Biochemist: The target is an HTH araC/xylS-type domain-containing protein from Paenibacillus.

Target sequence: MFLTPSYLSKLFKTETGKTITDYMIAVRMERAKALLREQQGWKTYEVGEKVGYSDPAYFNKVFKRVVGCTPKEFRERVR

Starting minibinder: SKLNISRAEAKKLVKANAKTLRKEFKSYVKLEARIARDDDDDDDEDDDEALSLIPAEDLADQKKEFFEIYVNFILYLAAKS

Modelled complex:
Amino acid sequence: MFLTPSYLSKLFKTETGKTITDYMIAVRMERAKALLREQQGWKTYEVGEKVGYSDPAYFNKVFKRVVGCTPKEFRERVR
Amino acid sequence: SKLNISRAEAKKLVKANAKTLRKEFKSYVKLEARIARDDDDDDDEDDDEALSLIPAEDLADQKKEFFEIYVNFILYLAAKS
Repeated sequence: MFLTPSYLSKLFKTETGKTITDYMIAVRMERAKALLREQQGWKTYEVGEKVGYSDPAYFNKVFKRVVGCTPKEFRERVR
Repeated sequence: SKLNISRAEAKKLVKANAKTLRKEFKSYVKLEARIARDDDDDDDEDDDEALSLIPAEDLADQKKEFFEIYVNFILYLAAKS
């Protein structure tokens, strides 16, 4: 069985409905949303660090583009 | 008869294709960096600039996660077949 990276990537999209790239970003953002809901006392940059973003500005930009609002705005909506 | 692949064998297969996987990872970094930009202009980034937008320690962790997705997916396919 010889599985090339390009074949695996195509098969991954068929099996999951997402590219590996989109999957990685989505998983991290779903974890960030869960932490924003559950850990109301954490600073948003601490949430970013927990999901693998040590630069708060970068985390905010990725989160906003993927989720549609900033981490602060998201938390305010869920209290 | 049936092919069973261990985690060590899956890791070895991923390592044997590391050059291609590094190219795939660079595409991931460029996509994430483009997502992080606050505009629709997507023609001013090159590979080195995209990599510089992300701290080196975050890139190392992201690369490890990226390769692990392939390892785990190979194991999933082997178990399914």

Structural biologist: All the structures and binding outcomes here are computational estimates, and none has been measured.

Biochemist: What does L21H + L31K do to the binder in the first trial?

Structural biologist: Predicted binding is essentially unchanged. Both positions lie in the binder's second helix. Histidine meets target P5 as leucine does, while lysine keeps the contact with target T21 and adds a salt bridge to target D22. That pairing brings no evident net gain, so the starting design remains the template, the best design so far.

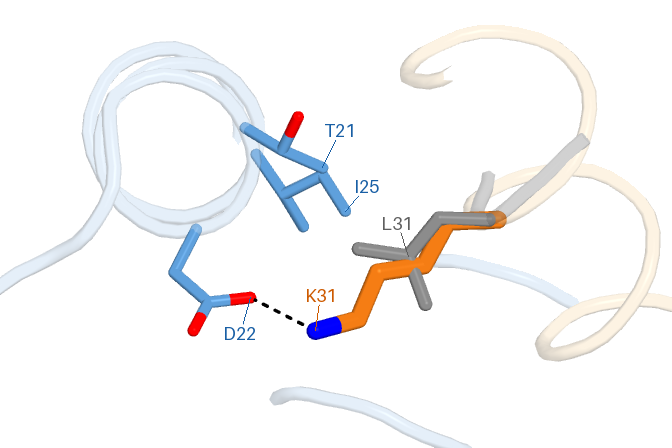
L31K beside target T21, D22 and I25, with the old side chain gray, the new one orange and target residues blue. Each close-up shows one of several predicted models, with close polar atoms joined by dashes; some don't hold up in repeat predictions, and the text doesn't count them.

Biochemist: And L31K + D38G + D61R?

Structural biologist: This is predicted to improve binding. K31 again pairs with target D22, and loop position 38 only grazes target R65 either way. In the fourth helix, D61 has no steady partner, whereas the longer arginine reaches target G52 and hydrogen-bonds to the backbone of target E49 and K50. Binder E32 also replaces E65 as the salt-bridge partner of target R28. The arginine's reach is a plausible cause, though it isn't isolated. All three mutations enter the template.

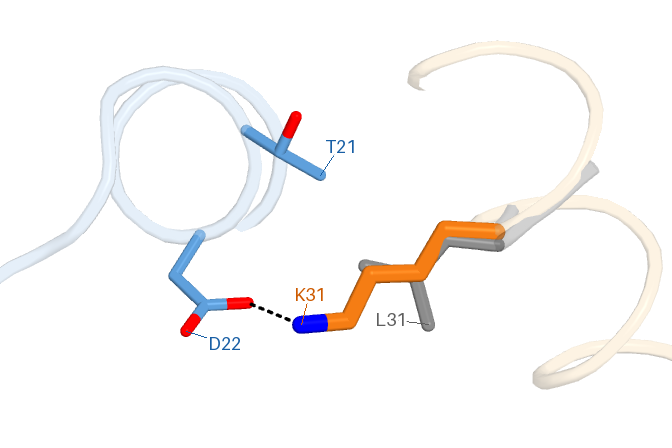
L31K with target T21 and D22.

Biochemist: How does E32P + R37G fare?

Structural biologist: It ranks far worse, and no reliable complex emerges. Binder R37 is peripheral, but E32 nestles among target I25, Y53, Y58 and V62, hydrogen-bonding to both tyrosines and pairing with R28. Proline cannot supply that polar chemistry, and both proline and glycine may destabilize the second helix. The pair is dropped.

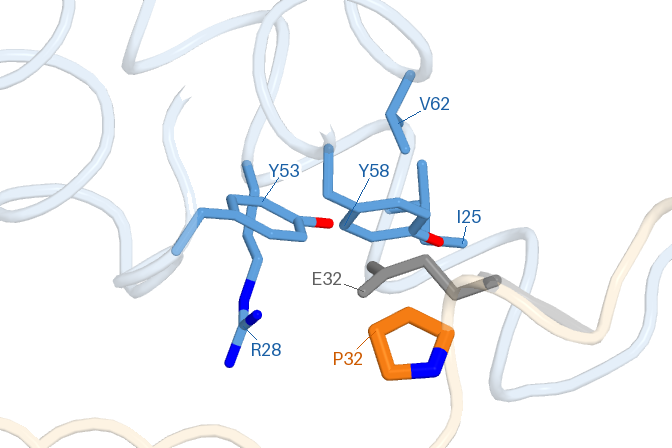
E32P with target I25, R28, Y53, Y58 and V62.

Biochemist: What about T20A?

Structural biologist: Predicted binding holds steady. Alanine in the second helix still touches target P5, suggesting that this contact doesn't need threonine's hydroxyl. The template keeps T20.

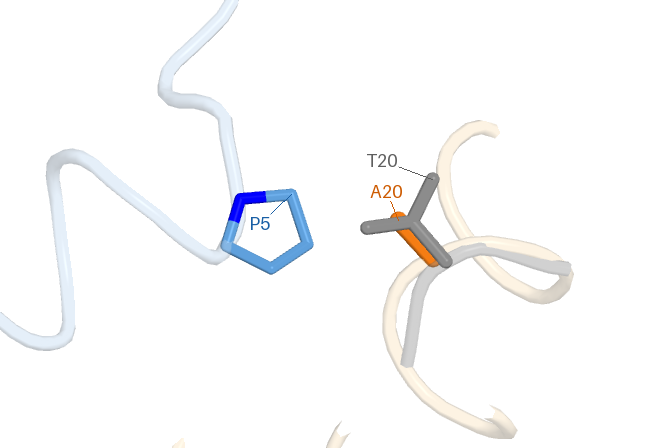
T20A beside target P5.

Biochemist: What comes of A33D + L77I?

Structural biologist: It ranks about level with the template and isn't kept. Isoleucine in the fourth helix preserves the nonpolar contact with target L11. D33 hydrogen-bonds to target Y58, which alanine does through its backbone, while binder E32 loses its own bond to that tyrosine and its contact with target V62. Gains and losses may cancel.

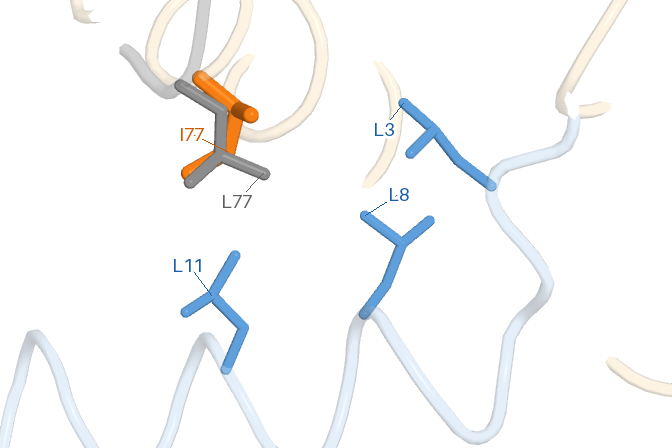
L77I with target L3, L8 and L11.

Biochemist: And R37L + E65D?

Structural biologist: There is no appreciable change in predicted binding. Position 37 merely brushes target R65 with either side chain. In the fourth helix, D65 forms a salt bridge with target R28, but binder E32 loses its own, and binder Q62 loses contact with target M24 and R28. The target arginine seems simply to trade partners, and the template stays.

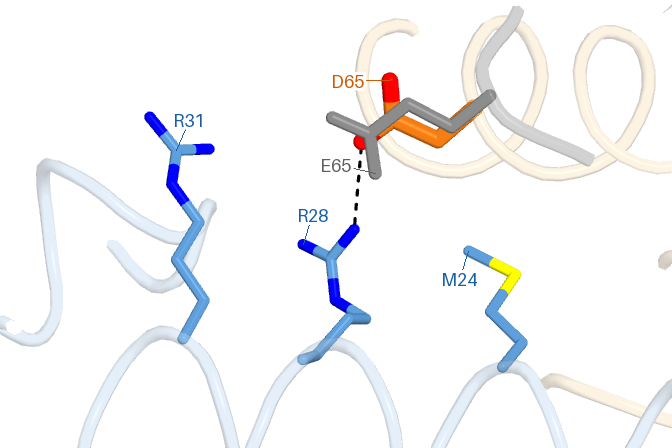
E65D with target M24, R28 and R31.

Biochemist: Where does E32M + D58L + I74V land?

Structural biologist: Predicted binding is reduced. Methionine retains much of the packing at position 32, but not the carboxylate's bonds to target R28, Y53 and Y58. In the fourth helix, leucine gives up D58's hydrogen bonds to target S54 and touches G52 instead, while the shorter valine hardly reaches target L8. Any of these losses could contribute, and none of the mutations is kept.

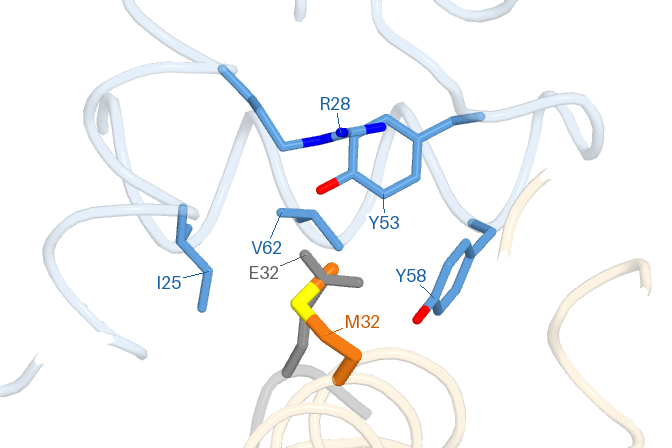
E32M with target I25, R28, Y53, Y58 and V62.

Biochemist: What happens with N17H + Q62M?

Structural biologist: This pair ranks better and joins the template. In the loop before the second helix, histidine extends asparagine's contact with target P5 to T4, perhaps because its ring offers more surface. Methionine, in the fourth helix, engages target M24 and R28 less than glutamine does, and target R28 switches from binder Y28 and E32 to E65. These mixed changes don't establish which mutation helps.

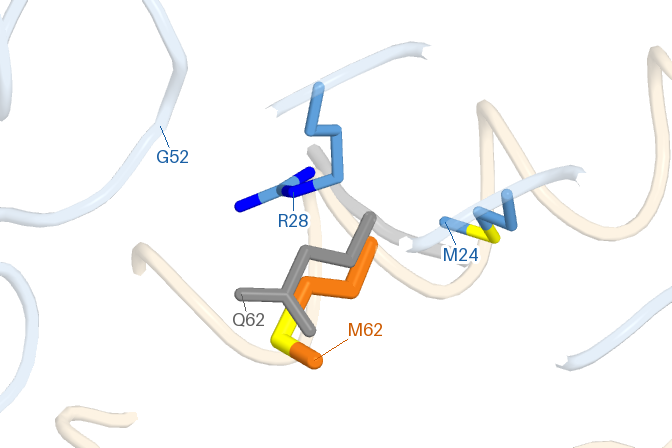
Q62M with target M24, R28 and G52.

Biochemist: And I69T alone?

Structural biologist: It is predicted to improve binding, so T69 is carried forward. This fourth-helix position faces target F12, I20, Y23 and M24 before and after. Elsewhere, binder H17 gains a hydrogen bond to the backbone of target L3, and binder Y28 and E32 regain target R28 from E65, while binder L21 and F66 lose some packing. The smaller side chain may let the binder settle differently, but its own contacts don't explain the gain.

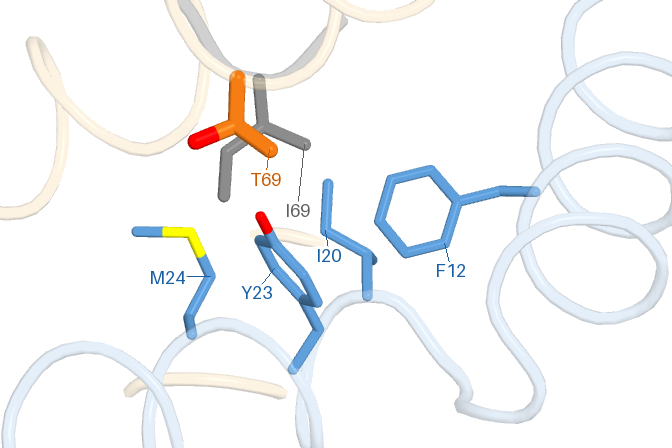
I69T with target F12, I20, Y23 and M24.

Biochemist: What does D40E do?

Structural biologist: Predicted binding stays the same. Neither acid at this loop position has a lasting contact with the target, so the template keeps D40.

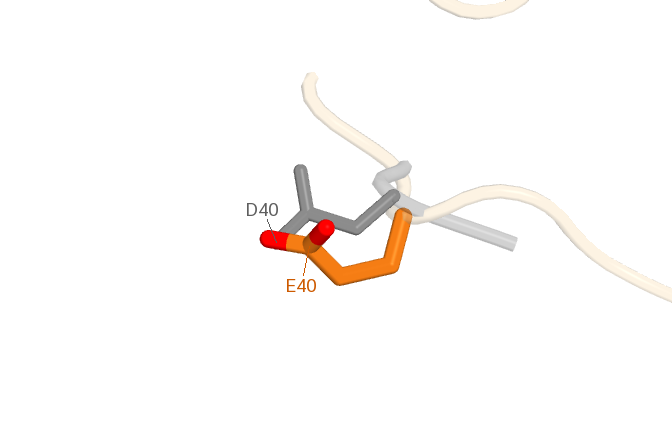
D40E, with no target residue close enough to be drawn.

Biochemist: How about E32F?

Structural biologist: It is predicted to impair binding severely and is discarded. Of glutamate's partners, phenylalanine retains only target Y53, with no hydrogen bond. Binder I54 also loses target Y58, and binder D58 stops resting against target Y53. Since this mutation stands alone, position 32 itself matters. A bulky nonpolar ring seems a poor fit among an arginine and tyrosine hydroxyls.

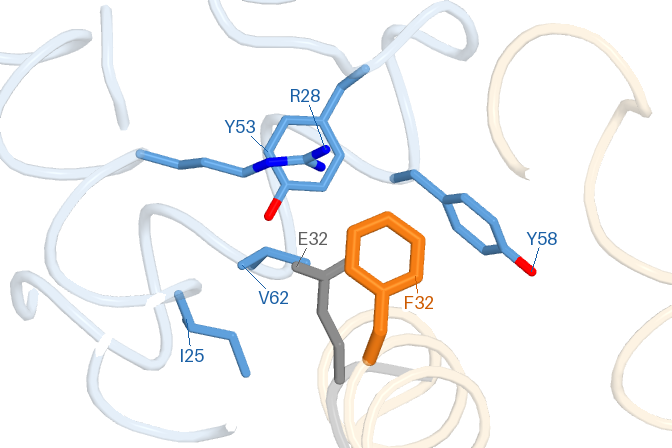
E32F with target I25, R28, Y53, Y58 and V62.

Biochemist: And E32K + R61H + E65D?

Structural biologist: That ranks far below the template, which stays, and the binder has no dependable placement. Lysine would bring positive charge toward target R28, and histidine may be too short for R61's bond to the backbone of target K50. E65D was tolerated in an earlier combination, so the charge reversal is the leading suspect, though unproven.

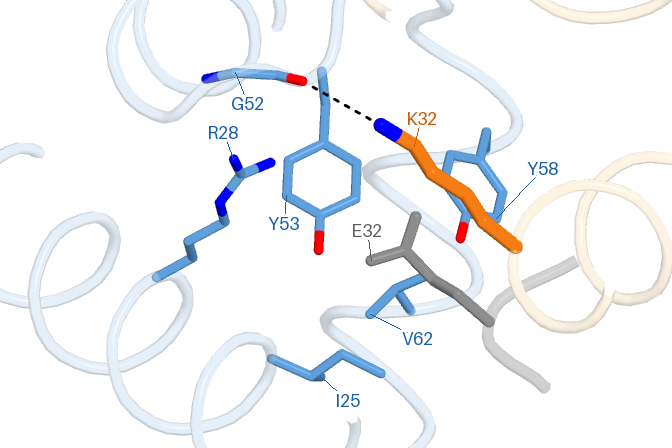
E32K with target I25, R28, G52, Y53, Y58 and V62.

Biochemist: What is the outcome for F73N?

Structural biologist: Predicted binding drops sharply, with no trustworthy model of the complex. From the fourth helix, F73 lies against target L8, L11, F12 and E15. A small polar amide probably cannot cover that largely hydrophobic patch. The template keeps phenylalanine.

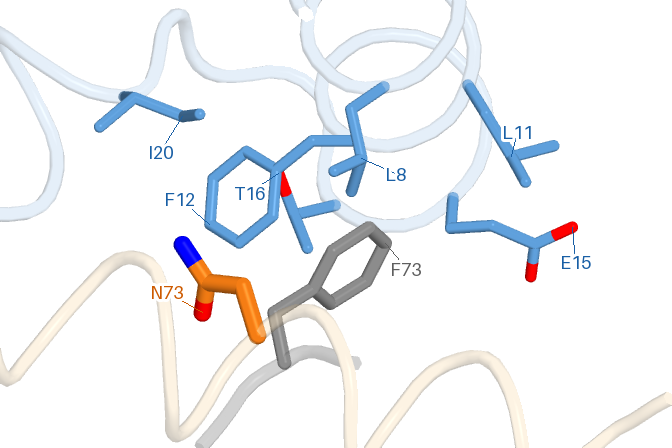
F73N with target L8, L11, F12, E15, T16 and I20.

Biochemist: How does L13I + E32Q + E57R compare?

Structural biologist: It ranks worse and is set aside. Glutamine keeps the hydrogen bond to target Y53 but loses the salt bridge to R28 and the side-chain bond to Y58. In the fourth helix, arginine forfeits E57's hydrogen bond to target S54, and first-helix position 13 loses a faint contact with target L3. The result fits a preference for glutamate at 32, though E57R could share the blame.

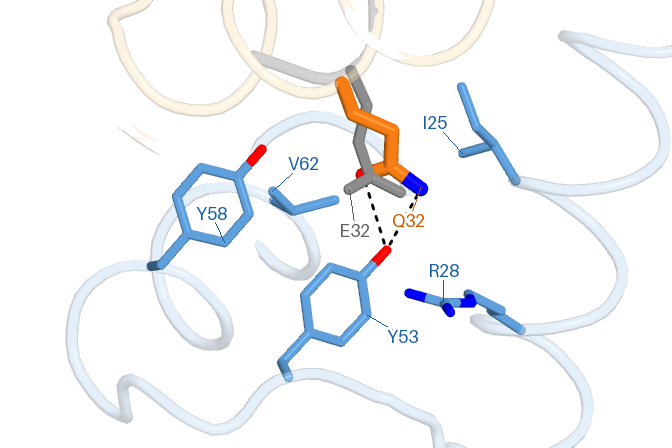
E32Q with target I25, R28, Y53, Y58 and V62.

Biochemist: What about L21H + Y70L?

Structural biologist: Predicted binding is improved, and both mutations enter the template. Histidine restores the contact with target P5 that L21 has lost. In the fourth helix, leucine keeps target I20 but gives up tyrosine's contacts with L8 and F12 and its hydrogen bond to S9. Binder I74 now reaches target L3, while binder H17 loses its bond there and T69 loses target I20. The smaller leucine may ease the fit, but the contacts give no clear explanation, and neither mutation is isolated.

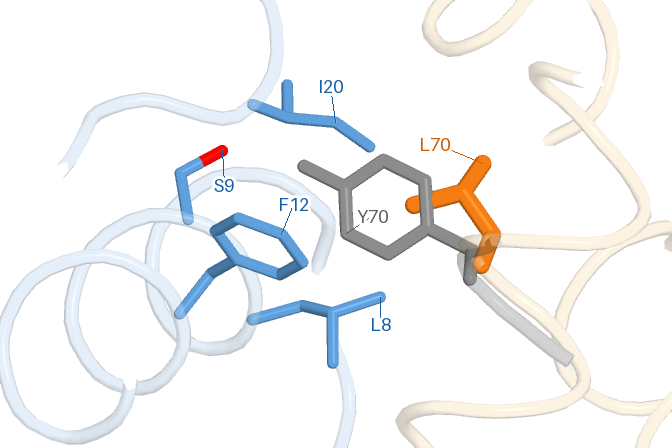
Y70L with target L8, S9, F12 and I20.

Biochemist: And D40E on this template?

Structural biologist: Again, predicted binding is unchanged and the mutation isn't kept. The loop residue still finds no steady partner on the target.

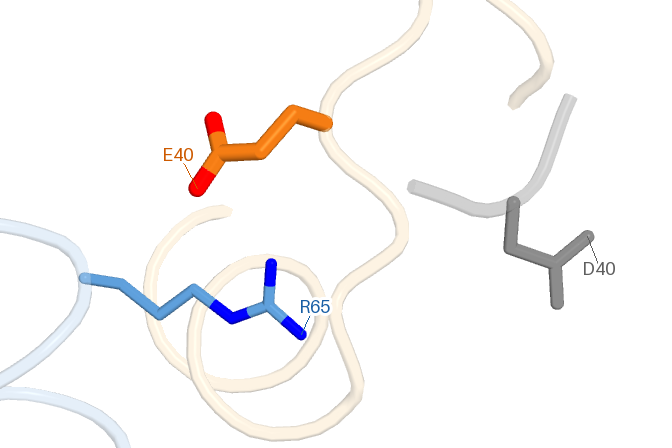
D40E with target R65, the old binder laid onto the new pose.

Biochemist: What of S27G + D40E?

Structural biologist: The ranking is much the same, so the template stands. Position 27, in the second helix, only skims target T21 as serine or glycine, and position 40 remains unengaged. There seems little contact to lose.

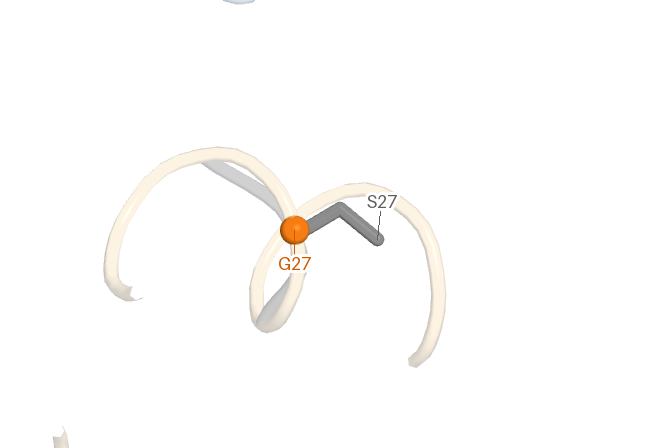
S27G, with no target residue close enough to be drawn.

Biochemist: How does I5L do?

Structural biologist: It leaves predicted binding where it is. Neither isomer in this N-terminal loop engages the target consistently, and I5 stays.

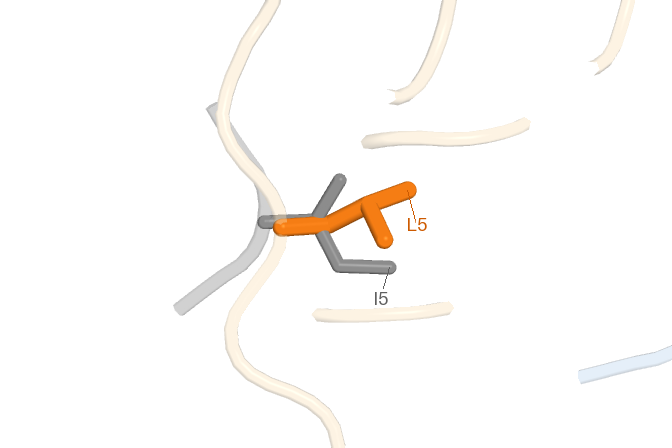
I5L, with no target residue close enough to be drawn.

Biochemist: And L13I + L53Q?

Structural biologist: The pair ranks alongside the template and isn't adopted. Isoleucine makes firmer contact with target L3, to no evident benefit, while position 53 in the third helix has no steady target partner either way.

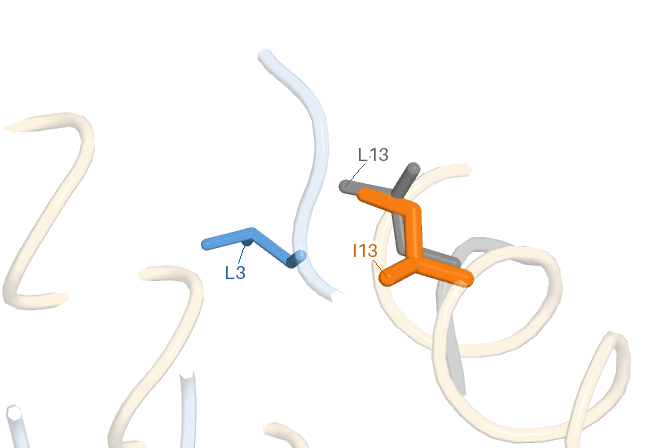
L13I beside target L3.

Biochemist: Which design is best overall?

Structural biologist: The template carrying N17H + L21H + L31K + D38G + D61R + Q62M + I69T + Y70L. It ranks far better than the start, and its interface is confidently predicted.

Final sequence: SKLNISRAEAKKLVKAHAKTHRKEFKSYVKKEARIARGDDDDDDEDDDEALSLIPAEDLARMKKEFFETLVNFILYLAAKS

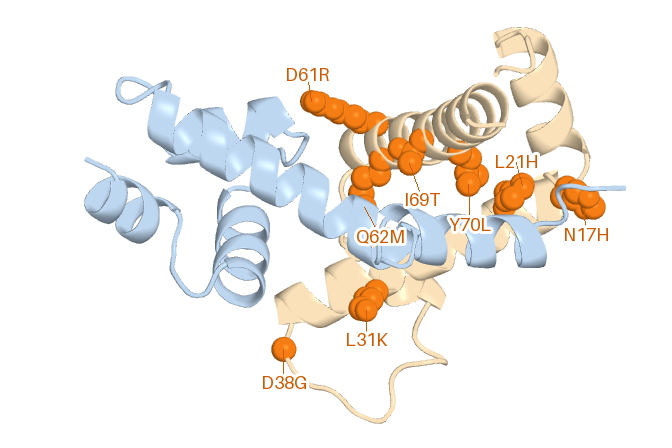
The whole final complex, with the target pale blue, the binder pale orange and side chains that differ from the start as orange spheres.

Biochemist: So what does this target want from a binder?

Structural biologist: The predictions favor a binder whose second and fourth helices supply both polar and hydrophobic anchors. The clearest are glutamate at 32, among target R28, Y53 and Y58, and a large nonpolar ring at 73, against target L8, L11 and F12. Glutamate's overall fit probably matters more than any single bond, since its salt bridge comes and goes without a consistent penalty.

Around those anchors, binder Y28, F66, L70 and I74 cover the target's nonpolar surface, and threonine is favored over isoleucine at 69. Binder K31, E65 and K80 complement target D22, R31 and E15, while binder D58 bonds to target S54 and R61 to the backbone of K50. Binder histidines at 17 and 21 meet target P5. Most of these supporting roles rest on modelled contacts or combined mutations, so they are less certain.

The predictions argue against replacing E32, since every variant doing so ranks worse, and against a small polar residue at 73. Conservative swaps at positions such as 5 and 40 offer no predicted gain, and extra bulk or an added contact is no guarantee of one.